Student: The target is the putative Se/S carrier protein-like domain-containing protein from Clostridiaceae, possibly just one domain of it.

Target sequence: MDNYFIIVFNNTHNAIEGEKTLKKENIAVTIMPTPSQITQSCGISIKFEEKDLNIIENMVQEEKLHIKNIYNKKEGQFIKII

Starting minibinder: DEALEELKKEVYEALYRVFMAQVRRAERRVKELGLDEEVFMKFYQILFEQLREAHEAASEIFDELRAQQ

Structure prediction before any mutation:
């Protein structure tokens, strides 16, 4: 099972703006439903790969992305890393 | 203008609710027909594209209304 990361958002606006910003930075992302294990979040999530983690974390710290959390999907489990 | 920002939030939430209703319907129908989850994911991405376009269009309208004040 491949290792990947998921961005979850507080609302639709942040999710849509997040996708736009990530695409402008040429980061390969996939829009997907928020996994049911993750509650109290917008139902729209963004999947990305480990190679982009550092760039995305910097974008969050610089407030270029407004997110709720980032999760790492490993071995069937979602592990919150932010 | 406070009233305009309130309307904007209401429109975005309404667009989201329509999107989610469509997603739930697509998921139900794909399951009923015994189709792959990949088929659902293709429809999910189409539905998201429609939401993004509607959201952007609404945003432009609100920007125009704000500029007229």
């Amino acid at each position: 099972m491949d290792n990947y990361f998921i961005i979850v958002f507080n609302n639709t606006h942040n999710a849509i703006e997040g996708e736009k910003t990530l695409k402008k930075e040429n980061i390969a992302v996939t829009i997907m439903p928020t996994p049911s294990q993750i509650t109290q979040s917008c139902g729209i999530s963004i999947k990305f790969e480990e190679k982009d983690l550092n760039i995305i974390e910097n974008m969050v710290q610089e407030e270029k992305l407004h997110i709720k959390n980032i999760y790492n999907k490993k071995e069937g489990q979602f592990i919150k890393i932010i | 203008d406070e009233a305009l920002e309130e309307l904007k939030k209401e429109v975005y939430e309404a667009l989201y609710r329509v999107f989610m209703a469509q997603v739930r319907r697509a998921e139900r129908r794909v399951k009923e027909l015994g189709l792959d989850e990949e088929v659902f994911m293709k429809f999910y991405q189409i539905l998201f594209e429609q939401l993004r376009e509607a959201h952007e269009a609404a945003s432009e309208i609100f920007d125009e209304l704000r500029a007229q004040q």

What is the site like?

Tutor: The target presents a helical face with T12, H13, I16, E17 and E19, strand residues I31, M32, P33 and I44, and a loop with C42 and G43. The binder meets it with Y16 and F19 from its first helix, and F40, M41, Y44, F48, R52 and H55 from its second. All structures and binding effects here are computed, so experiments might show something different.

Student: Is predicted binding enhanced by the binder replacement L51→I?

Tutor: No, diminished. Leucine lightly brushes the target's T12, I16 and I44, while isoleucine reaches only I16. Binder M20 gains a contact, but Y16, F40 and F48 each give up some of theirs. Branching near the backbone may shift how the helix sits.

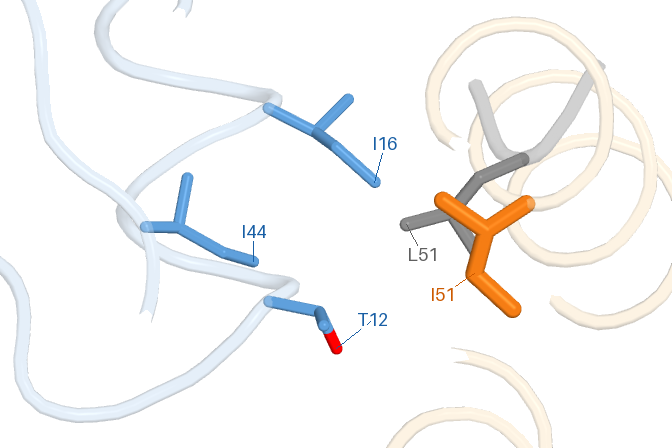
L51→I beside target T12, I16 and I44, with the old side chain gray, the new one orange and target residues blue. Each close-up shows one of several predicted models, with close polar atoms joined by dashes; some don't hold up in repeat predictions, and the text doesn't count them.

Student: Is binding predicted to be lost with H55→D?

Tutor: Yes, it declines. Histidine lies against the target's H13 and I16. Aspartate keeps I16 and hydrogen-bonds to H13, and binder Y12 also meets H13. However, the new negative charge sits near the target's E17, which may outweigh those gains in this setting.

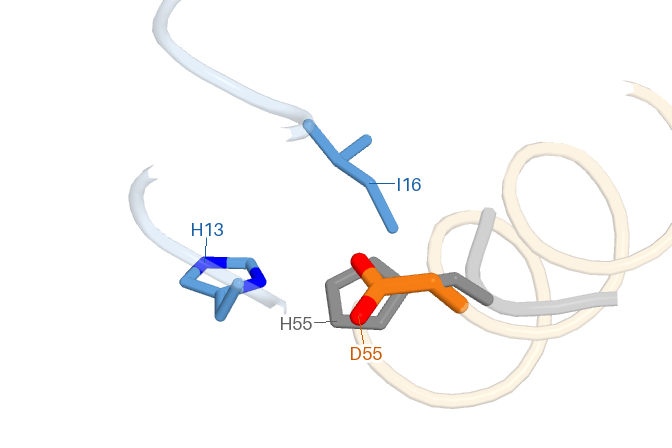
H55→D with target H13 and I16.

Student: Up, down, or flat: modelled binding after Y12→Q/Y16→F/F19→L?

Tutor: Down, sharply, and the binder has no reliable placement. In the template, our best design so far, Y12 has no steady contact, Y16 touches the target's C42 and I44 and hydrogen-bonds to the G43 backbone, and F19 rests on I44. This variant alone can't apportion the blame.

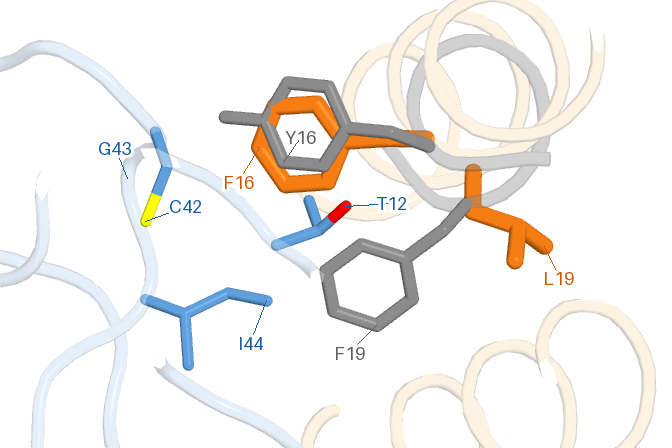
Y16→F/F19→L with target T12, C42, G43 and I44.

Student: Is the binder expected to bind better with F19→L alone?

Tutor: No, much worse. The phenylalanine ring rests against the target's I44, which leucine only grazes. Greasiness alone seems insufficient without the ring's reach, and this replacement could be enough to explain the previous variant's decline.

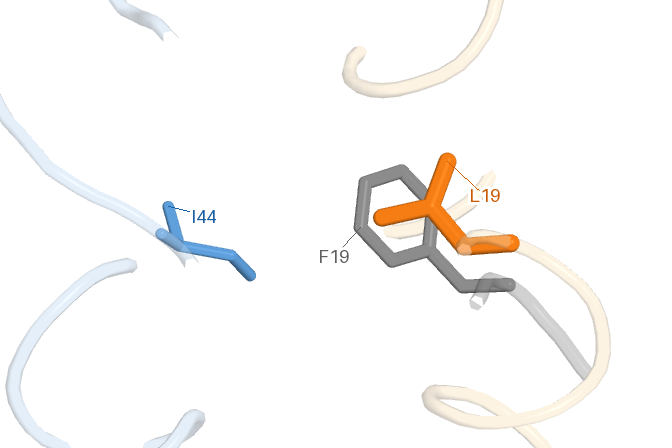
F19→L with target I44.

Student: Predicted verdict on F48→V?

Tutor: Strongly detrimental. Phenylalanine spans the target's I16, E19, I31 and I44, while valine reaches only I31. Binder Y16 also loses its hold on target G43 and I44, and M41 leaves M32. Shrinking this central side chain probably leaves a hollow and unsettles its neighbours.

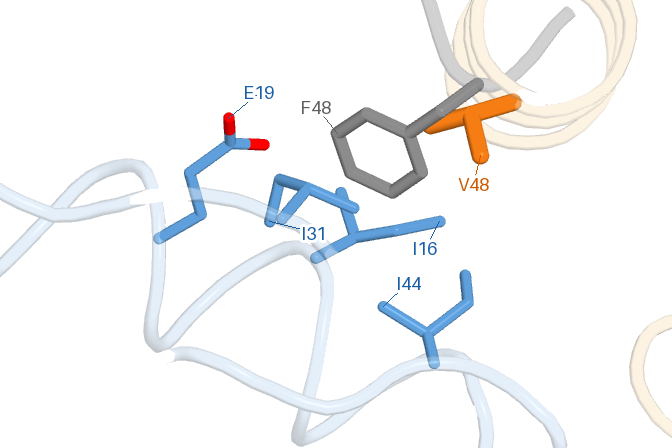
F48→V with target I16, E19, I31 and I44.

Student: Would you keep the Y44→D variant or drop it?

Tutor: Drop it; predicted binding suffers badly. Tyrosine covers the target's I31, M32 and P33 and hydrogen-bonds to the backbone of M32 and G43. Aspartate retains only P33, which binder M41 now loses. A short, charged group is likely a poor cover for this nonpolar strand.

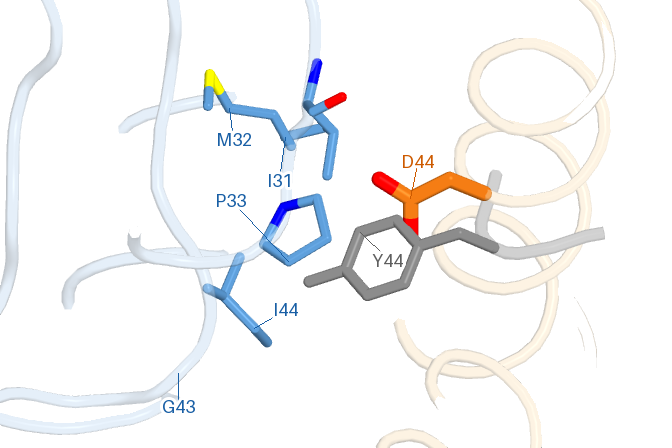
Y44→D with target I31, M32, P33, G43 and I44.

Student: Is computed binding enhanced by F19→Q/L51→Q/R52→I?

Tutor: No, greatly diminished, with no trustworthy pose. Polar groups replace F19 and L51, both near the target's I44, and isoleucine cannot make R52's salt bridge to target E19. Losing the F19 ring is a plausible cause, but the effects aren't separated.

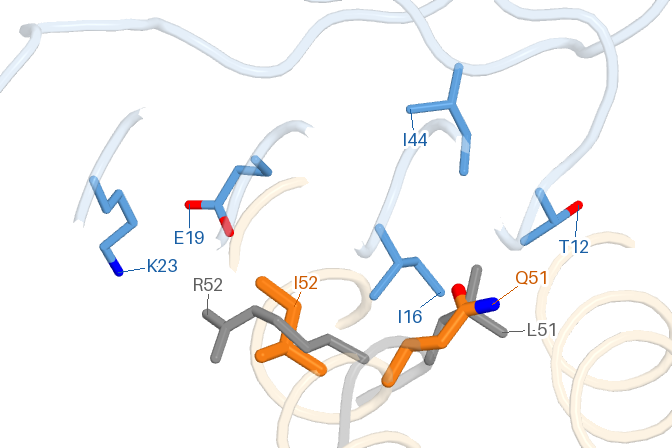
L51→Q/R52→I with target T12, I16, E19, K23 and I44.

Student: Is binding lost with F48→Y, in the prediction?

Tutor: No, it's gained, and this becomes the template. Tyrosine keeps the ring's contacts with the target's I16, E19, I31 and I44 and adds a hydrogen bond to E19. Binder R52 loses its salt bridge to E19, but also its unfavorable closeness to target K23. The hydroxyl seems to give the glutamate a partner at no cost in packing.

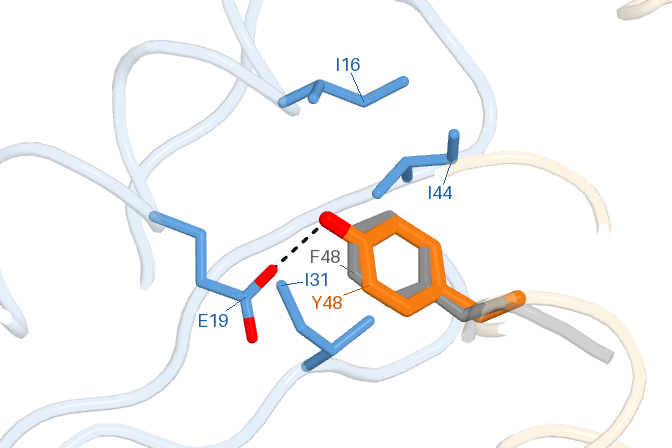
F48→Y with target I16, E19, I31 and I44.

Student: Up, down, or flat: expected binding after Q45→T/Y48→D/L51→E?

Tutor: Far down, and no dependable pose emerges. In this template, Q45 hydrogen-bonds to the target's I31 backbone, Y48 fills the centre and L51 touches target T12. Putting acids on a largely nonpolar patch beside target E19 probably hurts, though no single replacement can be blamed.

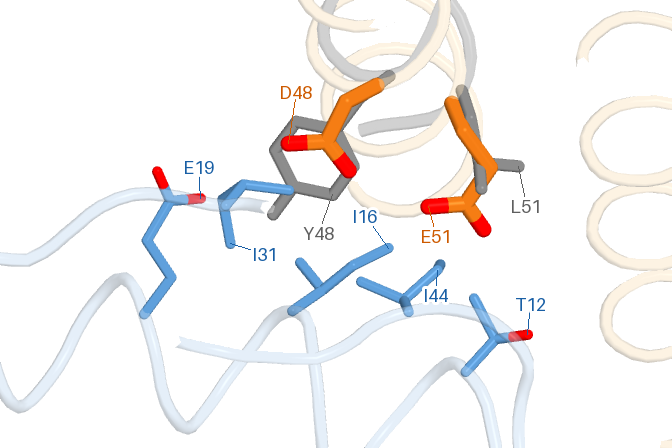
Y48→D/L51→E, laid onto the earlier design's pose, with target T12, I16, E19, I31 and I44.

Student: Is the binder predicted to bind better with E64→R?

Tutor: No, about the same, so E64 stays. Neither side chain makes steady contact with the target, which presumably explains why even a charge reversal matters so little.

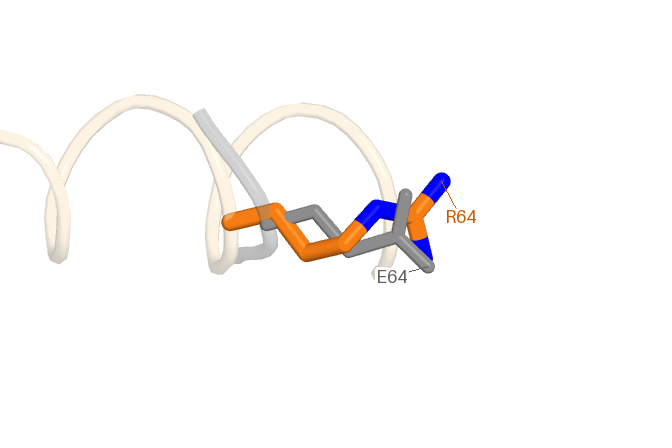
E64→R, with no target residue close enough to draw.

Student: Modelled verdict on Y44→F?

Tutor: Neutral, so the template keeps tyrosine. Phenylalanine still covers the target's I31, M32 and P33, but lacks the hydrogen bonds to the M32 and G43 backbone. Taken with the aspartate result, this suggests the ring matters more than the hydroxyl.

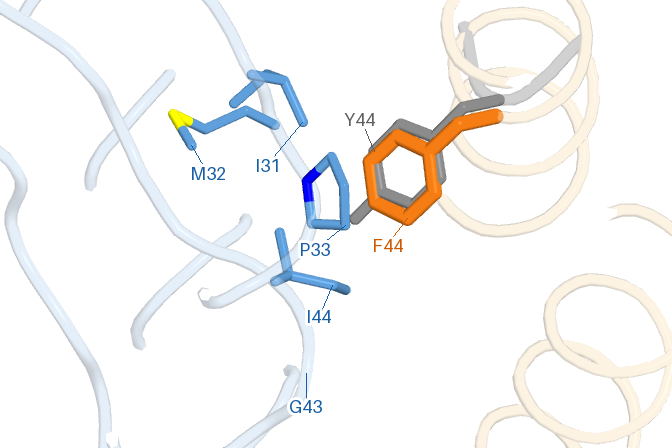
Y44→F with target I31, M32, P33, G43 and I44.

Student: Would you keep M41→F/Y44→L/H55→S or drop it?

Tutor: Drop it; expected binding suffers heavily, and the binder's position becomes uncertain. The variant alters M41 over the target's M32 and P33, removes the neighbouring ring at 44, and takes away the histidine that contacts target H13 and I16. Disturbing both ends of the interface may be too much, but each share is unknown.

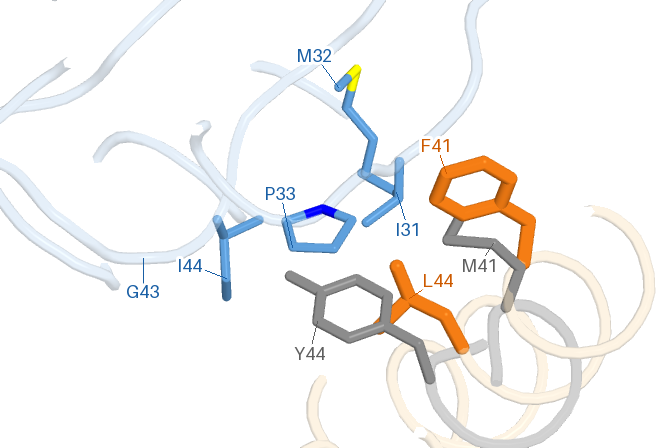
M41→F/Y44→L with target I31, M32, P33, G43 and I44.

Student: Is predicted binding enhanced by M41→Q?

Tutor: No, diminished. Methionine lies against the target's M32 and P33, whereas glutamine only skims P33. The two are similar in length, so the polar amide probably suits this greasy surface less well.

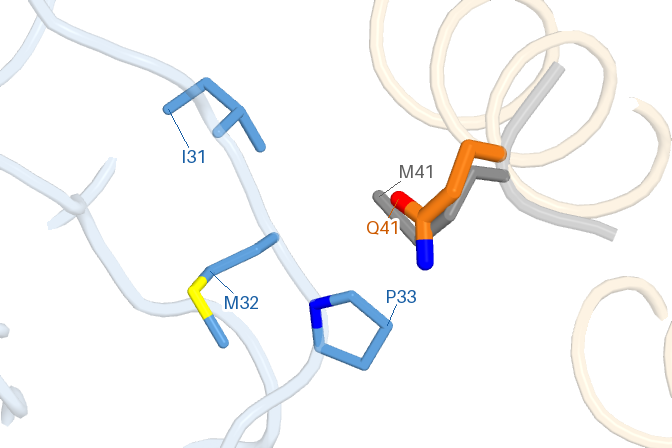
M41→Q with target I31, M32 and P33.

Student: Is modelled binding lost with H55→L?

Tutor: Yes, it declines. In this template, histidine hydrogen-bonds to the target's H13 and sits against H13 and I16. Leucine makes only glancing contact with T12 and I16, and binder Y16 takes over from L51 at target T12. Leaving H13 without this polar partner may be the cost.

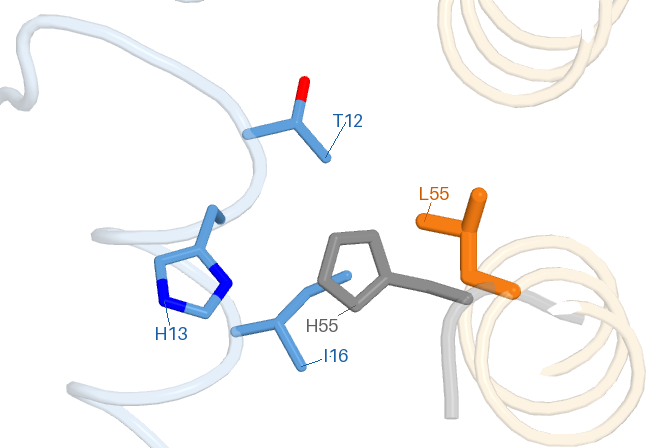
H55→L with target T12, H13 and I16.

Student: Up, down, or flat: computed binding after Y16→G/Y44→W/Q45→M?

Tutor: Up, and all three enter the template. Tryptophan covers the target's I31, M32 and P33 and extends to I44, though without tyrosine's hydrogen bonds. Methionine trades glutamine's hydrogen bond to the I31 backbone for nonpolar contact with I31. Glycine gives up target C42 and G43 and just grazes T12.

Elsewhere, binder Y12 meets target H13, L51 meets I16 and E56 forms a salt bridge with K20, while F40 leaves P33 and M41 leaves M32. Glycine may make room for the bigger ring, but no replacement can take individual credit.

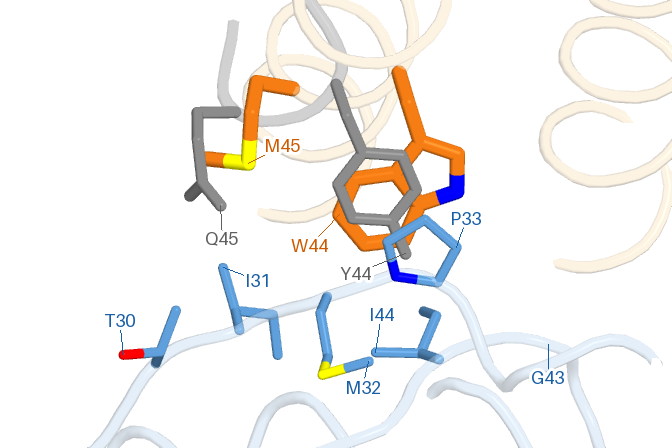
Y44→W/Q45→M with target T30, I31, M32, P33, G43 and I44.

Student: Is the binder expected to bind better with H55→W?

Tutor: No, worse. Tryptophan touches the target's T12 as well as H13 and I16, but loses the hydrogen bond to H13. Binder Y48 also slips off target I16, and E56 loses its salt bridge to K20. As with leucine, nonpolar bulk seems a poor substitute for a polar contact.

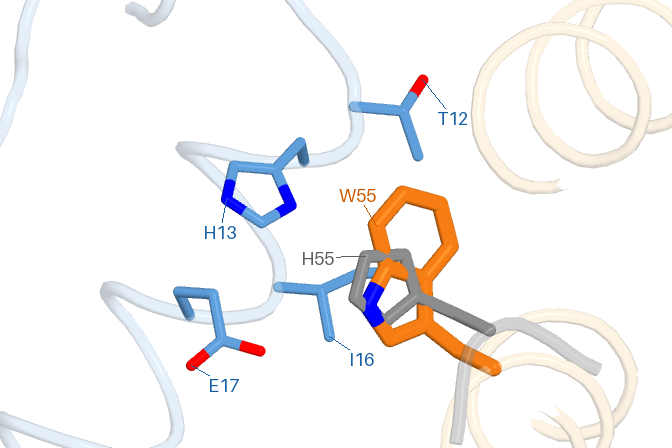
H55→W with target T12, H13, I16 and E17.

Student: Predicted verdict on M45→Q/Y48→F/R52→H?

Tutor: Detrimental. Glutamine loses methionine's contact with the target's I31, and phenylalanine keeps its neighbours but cannot hydrogen-bond to E19. Histidine, like arginine, stays at the fringe, and binder F40 regains target P33. The decline fits the earlier preference for tyrosine at 48 without isolating it.

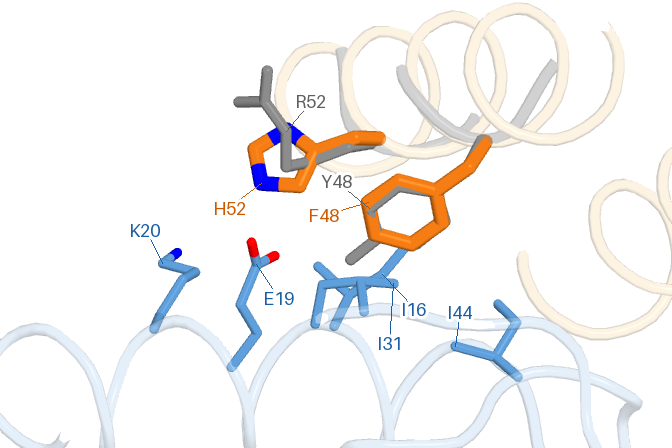
Y48→F/R52→H with target I16, E19, K20, I31 and I44.

Student: Would you keep H55→D on the current template or drop it?

Tutor: Keep it; predicted binding improves. Like histidine, aspartate hydrogen-bonds to the target's H13 and touches H13 and I16. It also sits near the like-charged E17, and binder E56 loses its salt bridge to K20, so the contacts don't explain the gain. The same replacement lowers predicted binding in the starting design, so its effect appears to depend on the surrounding sequence.

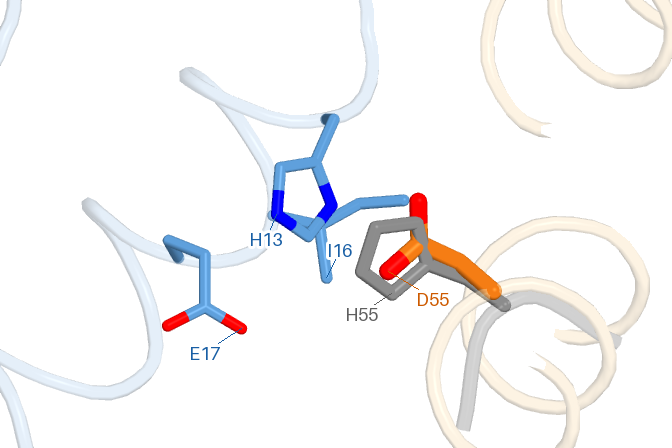
H55→D with target H13, I16 and E17.

Student: Which design comes out best overall?

Tutor: That one, which carries Y16→G/Y44→W/Q45→M/F48→Y/H55→D. Its interface is confidently modelled, and its predicted binding is far better than the starting design's.

Final sequence: DEALEELKKEVYEALGRVFMAQVRRAERRVKELGLDEEVFMKFWMILYEQLREADEAASEIFDELRAQQ

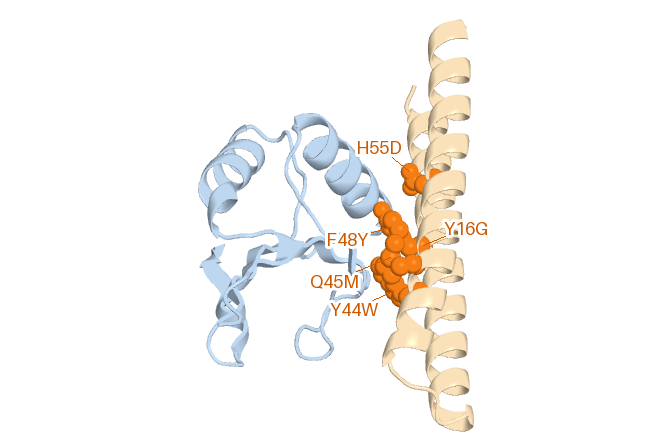
The whole final complex, with the target pale blue, the binder pale orange and side chains that differ from the start as orange spheres.

Student: So what does this target want from a binder?

Tutor: The predictions favor aromatic side chains at three binder positions. At 19, phenylalanine reaches the target's I44. At 44, a ring covers target I31, M32 and P33, with tyrosine and phenylalanine about equal and tryptophan favored in the company of G16 and M45. At 48, tyrosine spans target I16, I31 and I44 while hydrogen-bonding to E19.

Around that core, they favor methionine at 41 against target P33 and leucine at 51 beside T12 and I16, with M45 on I31, M20 on G43 and Y12 on H13 completing the final interface. Position 55 does best with a compact polar partner for target H13, histidine or aspartate depending on the background. The predictions argue against shrinking the core rings, putting acids in their place, or using glutamine at 41, isoleucine at 51, or leucine or tryptophan at 55.